Binder mutations at the surface of HxcR

The target is HxcR, a putative bacterial type II secretion system protein.

Target sequence: MLATLHTNDAVSAVNRLIDMGVEPFLLASSMLGVLAQRLVRRLCNQCKEEDPTAPGTWRPVGCPACNQTGYSGRTGIHELFCIDDDIRTLIHQGAGEQALRASAAKAGMFSLREDGERWIRSGATAPEEILRVTRDA

Starting binder sequence: GNKSKAGKRLYVKLFVPDDEDMSEEELEERKKKVKKIVKEKVKKFKSFTIDDVKKLLRDIIEEAPDLPDFILVLEVEPKDEDDDQ

A model of the two together, with the target as the first chain:
């Protein structure tokens, strides 16, 4: 029944479902929302260092506590894509992903990358981890 | 067949990102965990406003912080017969 969906965020899931054969009109009428979760590694608190080339961010180093990886544990970043009337109209019209994302952003949605920036600023993860899971498909 | 007194039902589809290889058993277990959380949060059937959807999705995030990567799609499930009770 369930196949792998070639998408890494919530907004792109709409067009992937259409690519799999779901009619845009039916999807527009049935869809309420999409939640994407991606896990990123947490920086090892024992050895992480502020990155001198990017002040306010932190980088992995590696120590015995983290088995030399620089990371210990994971945390989630999220994209909550809620289908309001404007987005429903766009889906019905076959709008592209950029239009859907622009409408969602106007309504206050944070992208996965934007949600991940809070973890970067707190030193909980490195920018490279956010880029790894949000880099272009 | 289905009871139609509540009208439409909430339907949950769960997907995994394309870079994760997972057995059908593991996928079904993950789906069970997510569906259990959703079922607990939506015990009453009312209209699904945008604010209700936002709250449900945020509750899922908070209830299961250790869940692996997933993409969850919420839909209103159409019924074979739509009987306005």
């Amino acid at each position: 029944m369930l196949a792998t969906l070639h998408t890494n965020d919530a907004v792109s899931a709409v067009n992937r479902l259409i690519d799999m054969g779901v009619e845009p009109f039916l999807l527009a009428s049935s869809m309420l929302g999409v939640l994407a979760q991606r896990l990123v590694r947490r920086l090892c608190n024992q050895c992480k260092e502020e990155d001198p080339t990017a002040p306010g961010t932190w980088r992995p180093v590696g120590c015995p506590a983290c088995n030399q990886t620089g990371y210990s544990g994971r945390t989630g970043i999220h994209e909550l894509f809620c289908i309001d009337d404007d987005i429903r109209t766009l889906i019905h019209q076959g709008a592209g992903e950029q239009a859907l994302r622009a409408s969602a952003a106007k309504a206050g949605m944070f992208s996965l990358r934007e949600d991940g920036e809070r973890w970067i600023r707190s030193g909980a993860t490195a920018p490279e981890e956010i880029l790894r899971v949000t880099r272009d498909a | 067949g289905n009871k139609s007194k509540a009208g439409k039902r909430l339907y949950v589809k769960l997907f995994v990102p394309d870079d994760e290889d997972m057995s059908e058993e593991e996928l079904e277990e993950r789906k069970k965990k997510v569906k259990k959380i959703v079922k607990e949060k939506v015990k009453k059937f009312k209209s699904f406003t945008i604010d209700d959807v936002k709250k449900l999705l945020r509750d899922i995030i908070e209830e299961a912080p250790d869940l692996p990567d997933f993409i969850l799609v919420l839909e209103v499930e159409p019924k074979d017969e739509d009987d306005d009770q």

All structures and binding effects described here are predicted by computation, and none has been measured.

Does the binder variant p.Leu10Ile/p.Pro68Trp/p.Leu72Gln leave binding unchanged?

Result: No, predicted binding falls sharply, and no reliable complex emerges. In the starting binder, Leu10 grazes target Leu32, loop residue Pro68 makes a backbone hydrogen bond to target Gln37, and strand residue Leu72 pairs backbones with target Leu35. A bulky tryptophan or a polar glutamine could disturb this arrangement, but the mutations cannot be judged separately. The starting binder remains the working design.

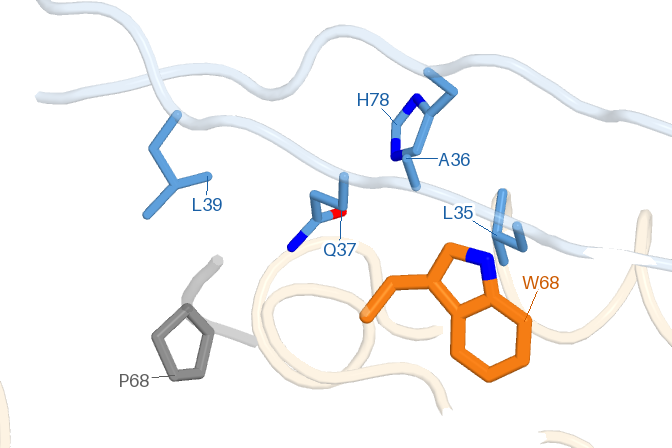
Binder p.Pro68Trp laid onto the earlier pose near target Leu35, Gln37 and Leu39, with the old side chain gray, the new one orange and target residues blue. Only one of the repeated predictions is pictured each time, with dashes for its possible hydrogen bonds; the description keeps to bonds found in a majority of the models.

Should p.Val53Met/p.Ile60Leu/p.Phe70Asp be considered a gain-of-binding variant?

Result: No, it is predicted to lose much of its binding and cannot be placed with confidence. In the binder's second helix, Val53 rests on target Leu32 and Ile60 brushes target Leu35. Binder Phe70 covers target Leu35 and Gln37 while pairing backbones with the latter. Replacing that ring with a charge plausibly removes hydrophobic cover, though the helix mutations may contribute. The variant is dropped.

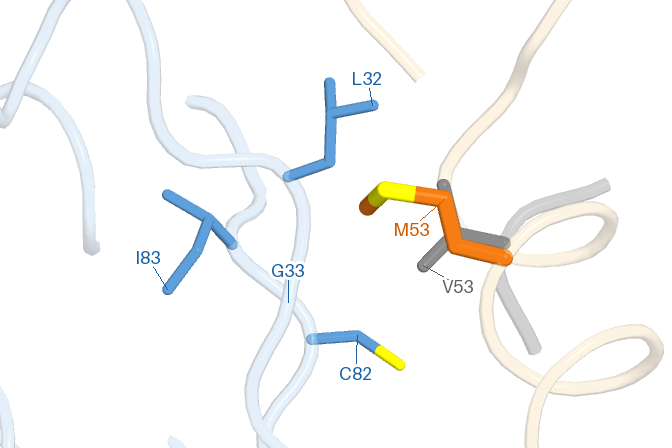
Binder p.Val53Met laid onto the earlier pose near target Leu32, Gly33 and Cys82.

How would p.Lys31Tyr/p.Lys54Arg/p.Leu74Phe change the binder's engagement with the target?

Result: It strengthens predicted engagement. Binder Phe74 keeps leucine's backbone hydrogen bonds to target Leu32 and Gly33 and now also lies against Gly33. Glycine has no side chain, so it may leave room for a flat ring. In the binder's first helix, Tyr31 settles on target Leu2, whereas lysine only skimmed target Met1. Binder Arg54 touches target Cys82 as lysine did. The credit cannot be divided, and all three mutations enter the working design.

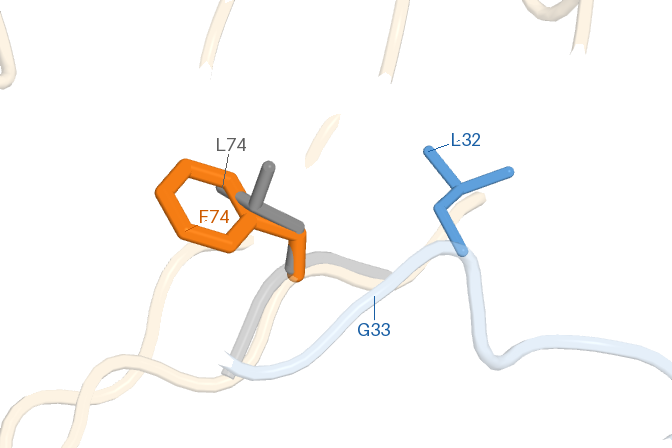
Binder p.Leu74Phe beside target Leu32 and Gly33.

Does p.Val73Phe/p.Phe74Tyr/p.Pro78Ile leave binding unchanged?

Result: No, predicted binding drops steeply, leaving no trustworthy pose. All three sites lie on the binder's pairing strand. Val73 nestles against target Leu17 and Val34, Phe74 covers target Gly33, and Pro78 has no lasting contact. A ring at 73 may be too large, or a hydroxyl at 74 may be buried without a partner. The working design stands.

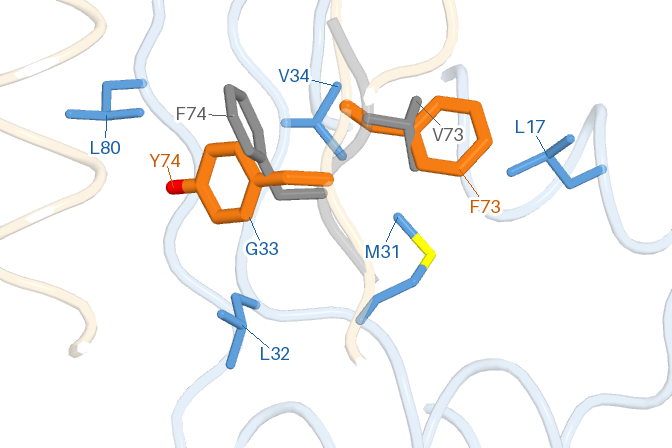
Binder p.Val73Phe and p.Phe74Tyr near target Leu17, Gly33 and Val34.

Should p.Leu10Phe/p.Arg54Tyr/p.Phe74Ile be considered a gain-of-binding variant?

Result: No, it loses binding in the prediction. Binder Ile74 preserves the backbone pairing but leans on target Leu32 instead of Gly33. Binder Phe10 also presses on that leucine, and Tyr54 trades target Cys82 for Leu80. Losing the ring over the glycine is one possible cause, and none of these mutations is kept.

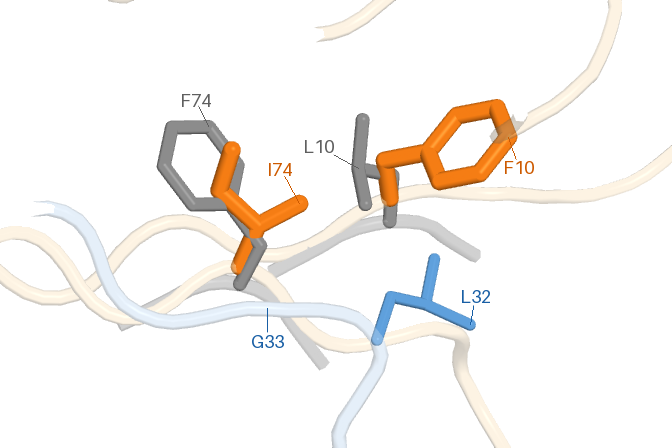
Binder p.Phe74Ile and p.Leu10Phe beside target Leu32 and Gly33.

How would p.Leu57Met change the binder's engagement with the target?

Result: Engagement is predicted to strengthen. From the binder's second helix, Leu57 reached target Leu80, while methionine reaches both Leu80 and Leu35. Its long, flexible, unbranched side chain seems better able to span these hydrophobic strand residues, even though binder Ile61 slips off target Leu80. This mutation earns the credit alone and joins the working design.

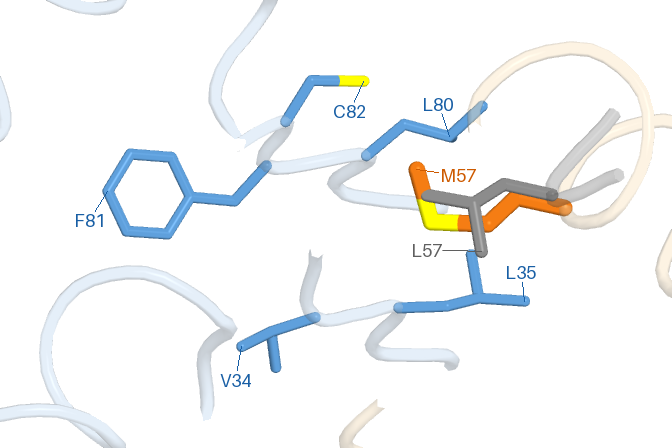
Binder p.Leu57Met near target Leu35, Leu80 and Cys82.

Does p.Ile61His/p.Asp69Tyr/p.Leu72Thr leave binding unchanged?

Result: Yes, predicted binding is about the same. Binder His61 retains isoleucine's packing on target Leu35 and His78 and adds hydrogen bonds to target Gln37 and His78. Binder Tyr69 gives up aspartate's salt bridge with target Arg38 and engages Leu35 and Gln37 instead. Binder Thr72 loses its pairing with target Leu35 and touches Met31 and Val34. Gains and losses may cancel, and the working design stays as it is.

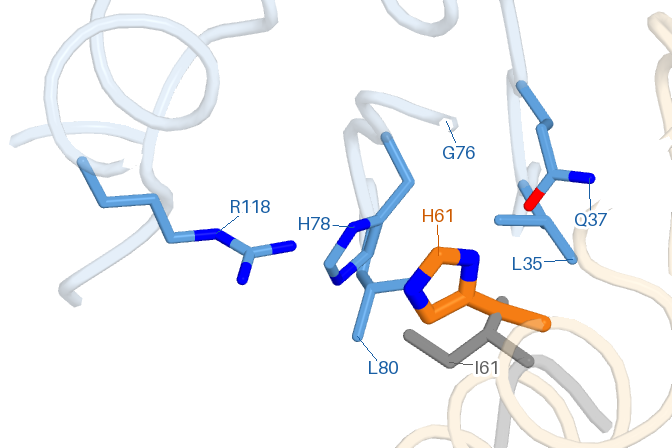
Binder p.Ile61His near target Leu35, Gln37 and His78.

Should p.Asp18Pro be considered a gain-of-binding variant?

Result: No, the predicted effect is neutral. Asp18, in a binder loop, has only a glancing contact with target Leu5. Proline rests against target Thr4 and His6, while binder Lys13 leaves target Met1. Rearranging this edge of the interface appears to matter little, and the mutation is not adopted.

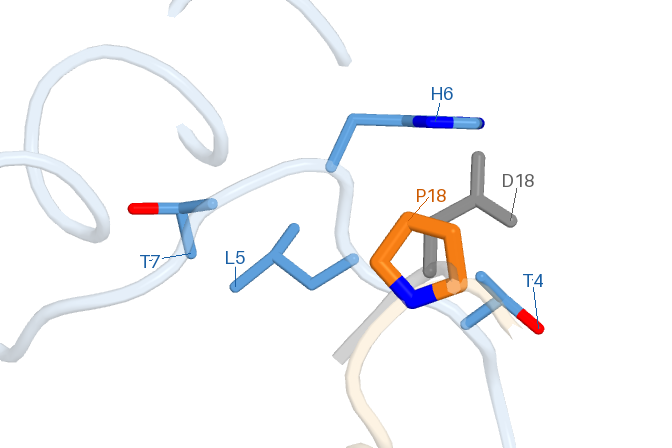
Binder p.Asp18Pro beside target Thr4, Leu5 and His6.

How would p.Lys13Tyr/p.Lys35Glu/p.Leu67Ser change the binder's engagement with the target?

Result: It weakens modelled engagement. Binder Tyr13 lacks lysine's contact with target Met1, but that contact also vanished in the neutral p.Asp18Pro variant. Binder Glu35 still only grazes target Leu2, and binder Ser67 keeps the loop's backbone hydrogen bond to target Gln37. The contacts do not explain the decline, and the variant is set aside.

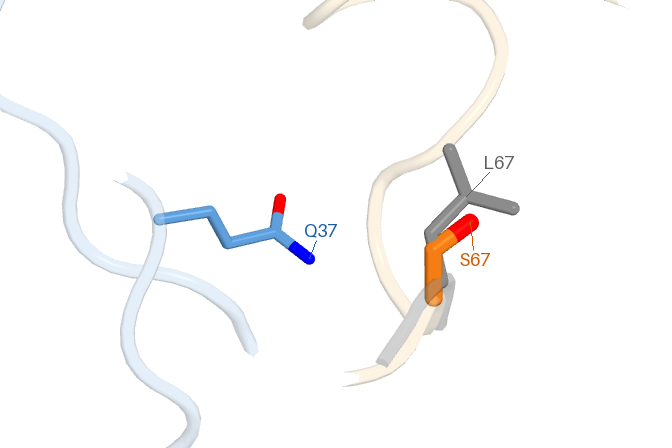
Binder p.Leu67Ser beside target Gln37.

Does p.Pro68Leu leave binding unchanged?

Result: Yes, the prediction is essentially unchanged. With either residue, this binder loop position bonds to target Gln37 through its backbone, so proline's ring seems dispensable. Binder Met57 gains contact with target Gly33 and Val34, while contacts with target Met1 and Leu2 thin out. The working design keeps proline.

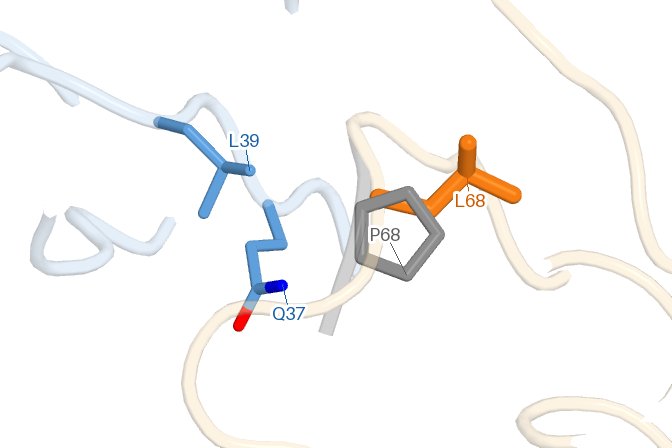
Binder p.Pro68Leu near target Gln37 and Leu39.

Should p.Glu28Tyr/p.Tyr31Phe/p.Val53Tyr be considered a gain-of-binding variant?

Result: No, a large loss of binding is predicted. Where binder Val53 touched target Leu32, tyrosine also reaches Gly33 and Cys82 and hydrogen-bonds to the target backbone at Val34 and Phe81. However, binder Phe74 comes off target Gly33, suggesting that the rings compete for space. Binder Phe31 also loses tyrosine's hold on target Leu2, which position 28 continues merely to brush. New contacts can displace useful ones, and this variant is discarded.

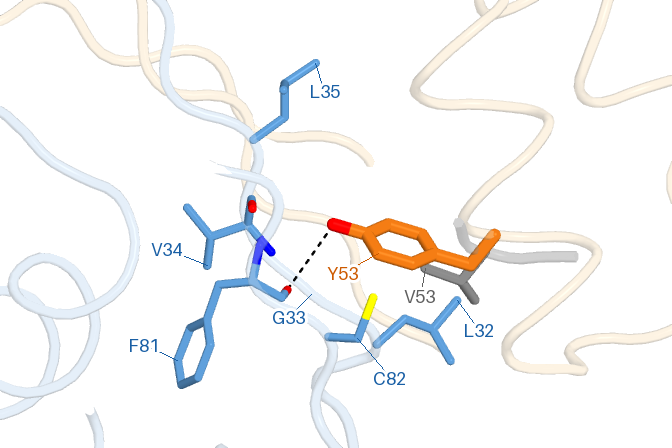
Binder p.Val53Tyr among target Leu32, Gly33, Val34, Phe81 and Cys82.

How would p.Lys13Val/p.Val16Leu/p.Phe74Ile change the binder's engagement with the target?

Result: Predicted engagement weakens. Binder Val13 preserves the contact with target Met1, but binder Leu16 loses valine's backbone pairing with target Leu5, keeping that with Ala3. Binder Ile74 again shifts its packing from target Gly33 to Leu32. The repeat supports a preference for phenylalanine without isolating it, and the working design is retained.

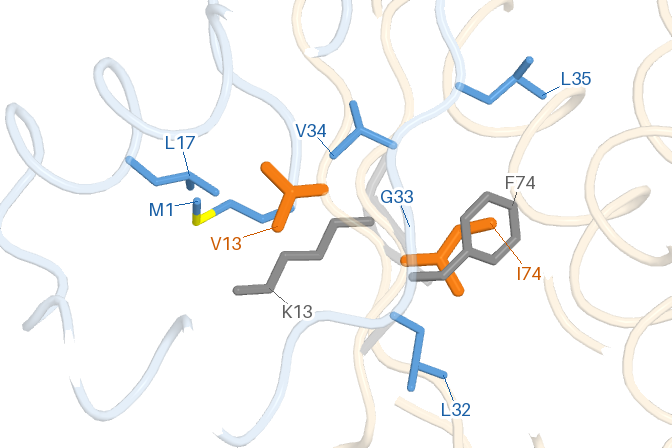
Binder p.Phe74Ile and p.Lys13Val with target Met1, Leu32 and Gly33.

Does p.Ile60Leu/p.Leu72Lys/p.Glu75Leu leave binding unchanged?

Result: No, predicted binding goes far down, with no dependable pose. In the working design, binder Ile60 and Leu72 both pack against target Leu35, and binder Glu75 against target Ser30. Lysine would bring a charge to a hydrophobic patch, which may cost more than the small, neutral threonine tolerated earlier. Still, p.Ile60Leu has appeared in another variant that lost its pose, so the cause is open. Nothing is carried forward.

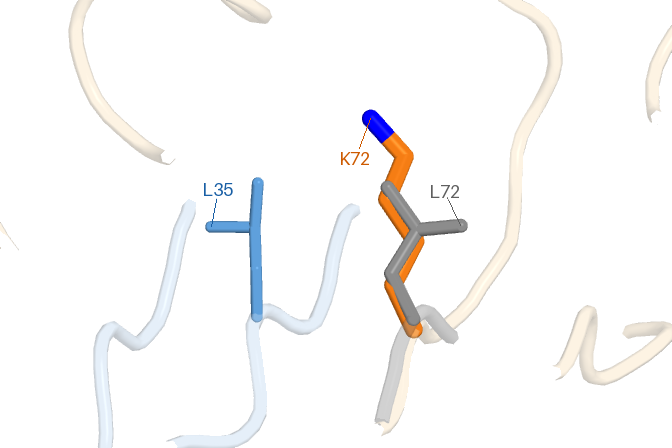
Binder p.Leu72Lys beside target Leu35.

Should p.Pro65Ile/p.Asp66Gly/p.Pro68Leu be considered a gain-of-binding variant?

Result: Yes, it is predicted to gain binding. In this binder loop, Ile65 packs against target His78, where proline had no stable contact. Gly66 exchanges aspartate's faint contact with target Arg74 for a backbone hydrogen bond to target Gln37, perhaps because glycine lets the loop bend more freely. Leu68 keeps its own bond to that glutamine, and binder Met57 extends to target Gly33, Val34 and Cys82. Since p.Pro68Leu alone was neutral, the gain probably needs one or both of the other mutations. All three enter the working design.

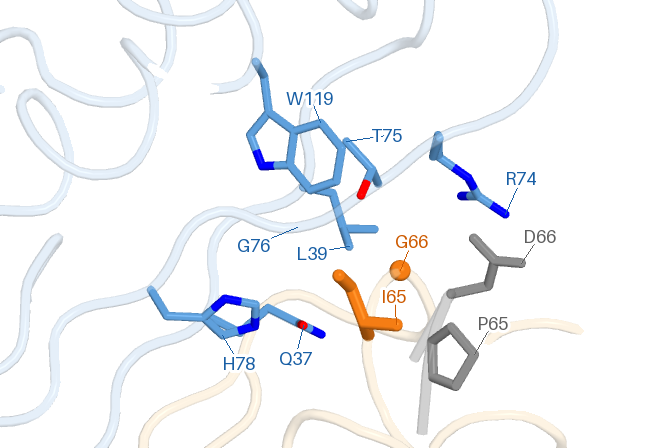
Binder p.Pro65Ile and p.Asp66Gly near target Gln37, Arg74 and His78.

How would p.Val73Ile change the binder's engagement with the target?

Result: It leaves predicted engagement about unchanged. Both side chains are branched, suit a strand and pack against target Leu17 and Val34. The extra carbon apparently fits without adding anything useful, so the binder keeps valine.

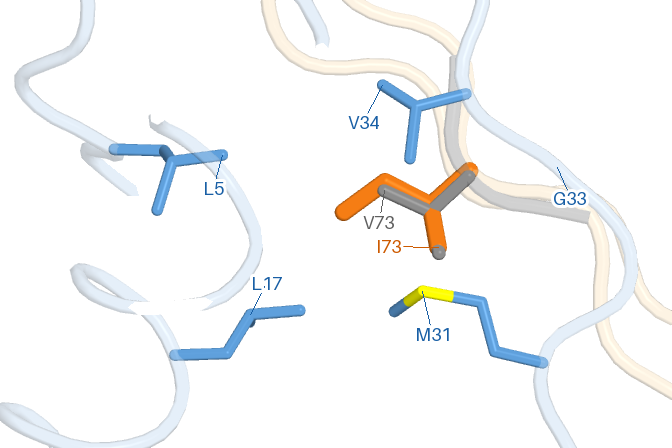
Binder p.Val73Ile beside target Leu17 and Val34.

Does p.Phe15Tyr leave binding unchanged?

Result: Yes, computed binding hardly moves. On the binder's second strand, tyrosine keeps phenylalanine's contact with target Leu5 and extends to Ala3 and Thr4, while binder Ile71 loses touch with that leucine. Either ring seems acceptable here, and phenylalanine stays.

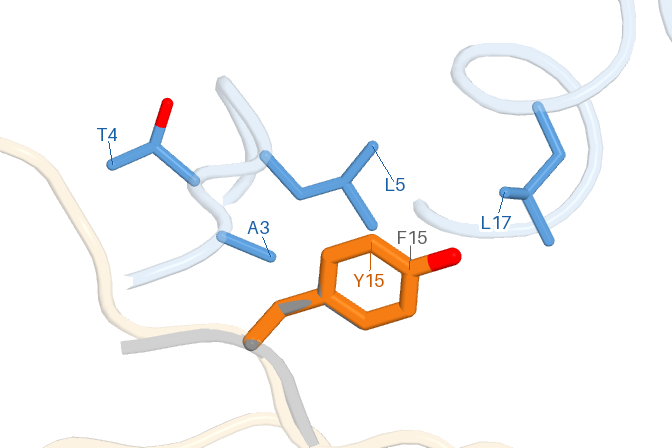
Binder p.Phe15Tyr near target Ala3, Thr4 and Leu5.

Should p.Gly66Lys/p.Phe70His/p.Ile71Thr be considered a gain-of-binding variant?

Result: No, the predicted loss is large and the pose becomes uncertain. Before mutation, binder Gly66 bonds to target Gln37, binder Phe70 covers target Leu35 and Gln37, and binder Ile71 packs on target Leu5, Thr7 and Ala36. Making both strand residues more polar probably weakens their packing, and lysine may restrict the loop. The working design is unaltered.

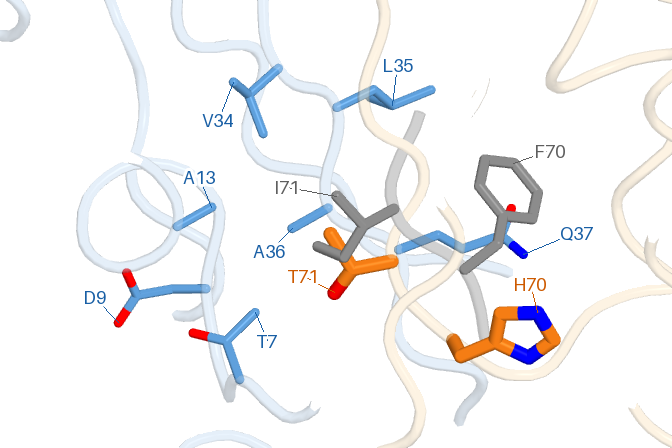
Binder p.Ile71Thr and p.Phe70His near target Thr7, Leu35, Ala36 and Gln37.

How would p.Glu26Asp/p.Met57Leu/p.Phe74His change the binder's engagement with the target?

Result: It greatly weakens predicted engagement. Binder Leu57 holds target Leu35 and Leu80 but lacks methionine's reach to Gly33, Val34 and Cys82. Binder His74 maintains backbone pairing yet packs on target Leu32 rather than Gly33, and binder Gly66 loses its bond to target Gln37. Binder position 26 has no persistent contact with either residue. Uncovering the target's glycine from both sides is a plausible cause, and the variant is not kept.

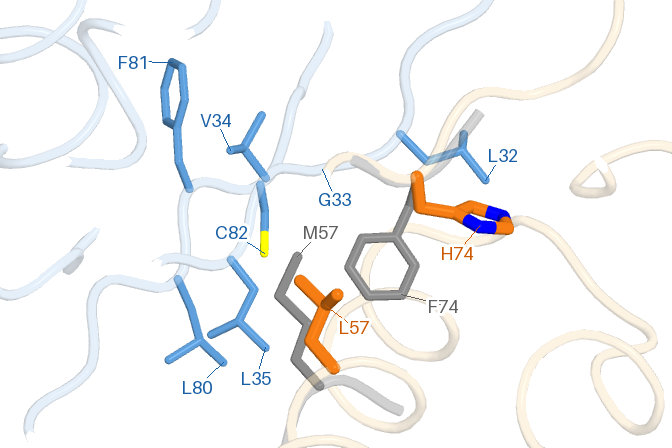
Binder p.Met57Leu and p.Phe74His near target Leu32, Gly33, Leu35, Leu80 and Cys82.

The best design overall carries p.Lys31Tyr/p.Lys54Arg/p.Leu57Met/p.Pro65Ile/p.Asp66Gly/p.Pro68Leu/p.Leu74Phe. It is predicted to bind far better than the starting binder, with a confidently modelled interface.

Final binder sequence: GNKSKAGKRLYVKLFVPDDEDMSEEELEERYKKVKKIVKEKVKKFKSFTIDDVRKLMRDIIEEAIGLLDFILVFEVEPKDEDDDQ

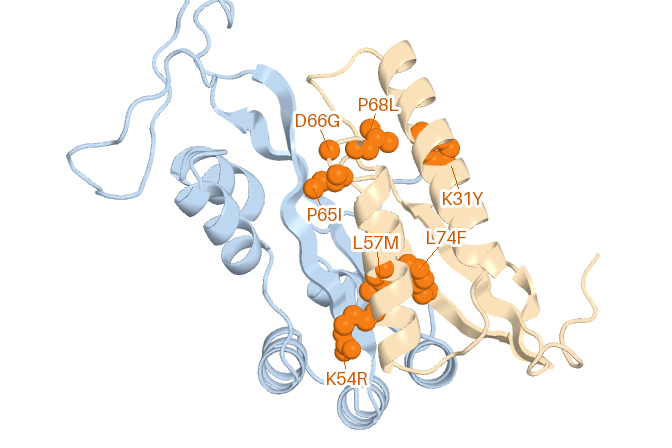
The whole final complex, with the target pale blue, the binder pale orange and side chains that differ from the start as orange spheres.

For HxcR, the predictions favor a binder strand, residues 70 to 76, that pairs backbones with the target from Ser30 to Gln37 and presents mostly hydrophobic side chains. Binder Phe70 covers target Leu35, Ile71 meets target Ala36, valine or isoleucine at 73 fits target Leu17 and Val34, and Phe74 lies over target Gly33. The neighboring binder helix is favored with a small Val53 against target Leu32 and, the best isolated finding, a flexible Met57 spanning target Leu35 and Leu80. In the connecting loop, the predictions favor Ile65 against target His78 together with Gly66, among several backbone bonds to target Gln37. Binder Asp69 keeps its salt bridge to target Arg38, though one neutral variant does without it.

The predictions argue against larger side chains at binder position 53, a ring at 73, polar replacements at 70 and 71, long polar residues at 72, and giving up phenylalanine at 74. These cautions all come from combined mutations, so each is less certain than the preference for Met57.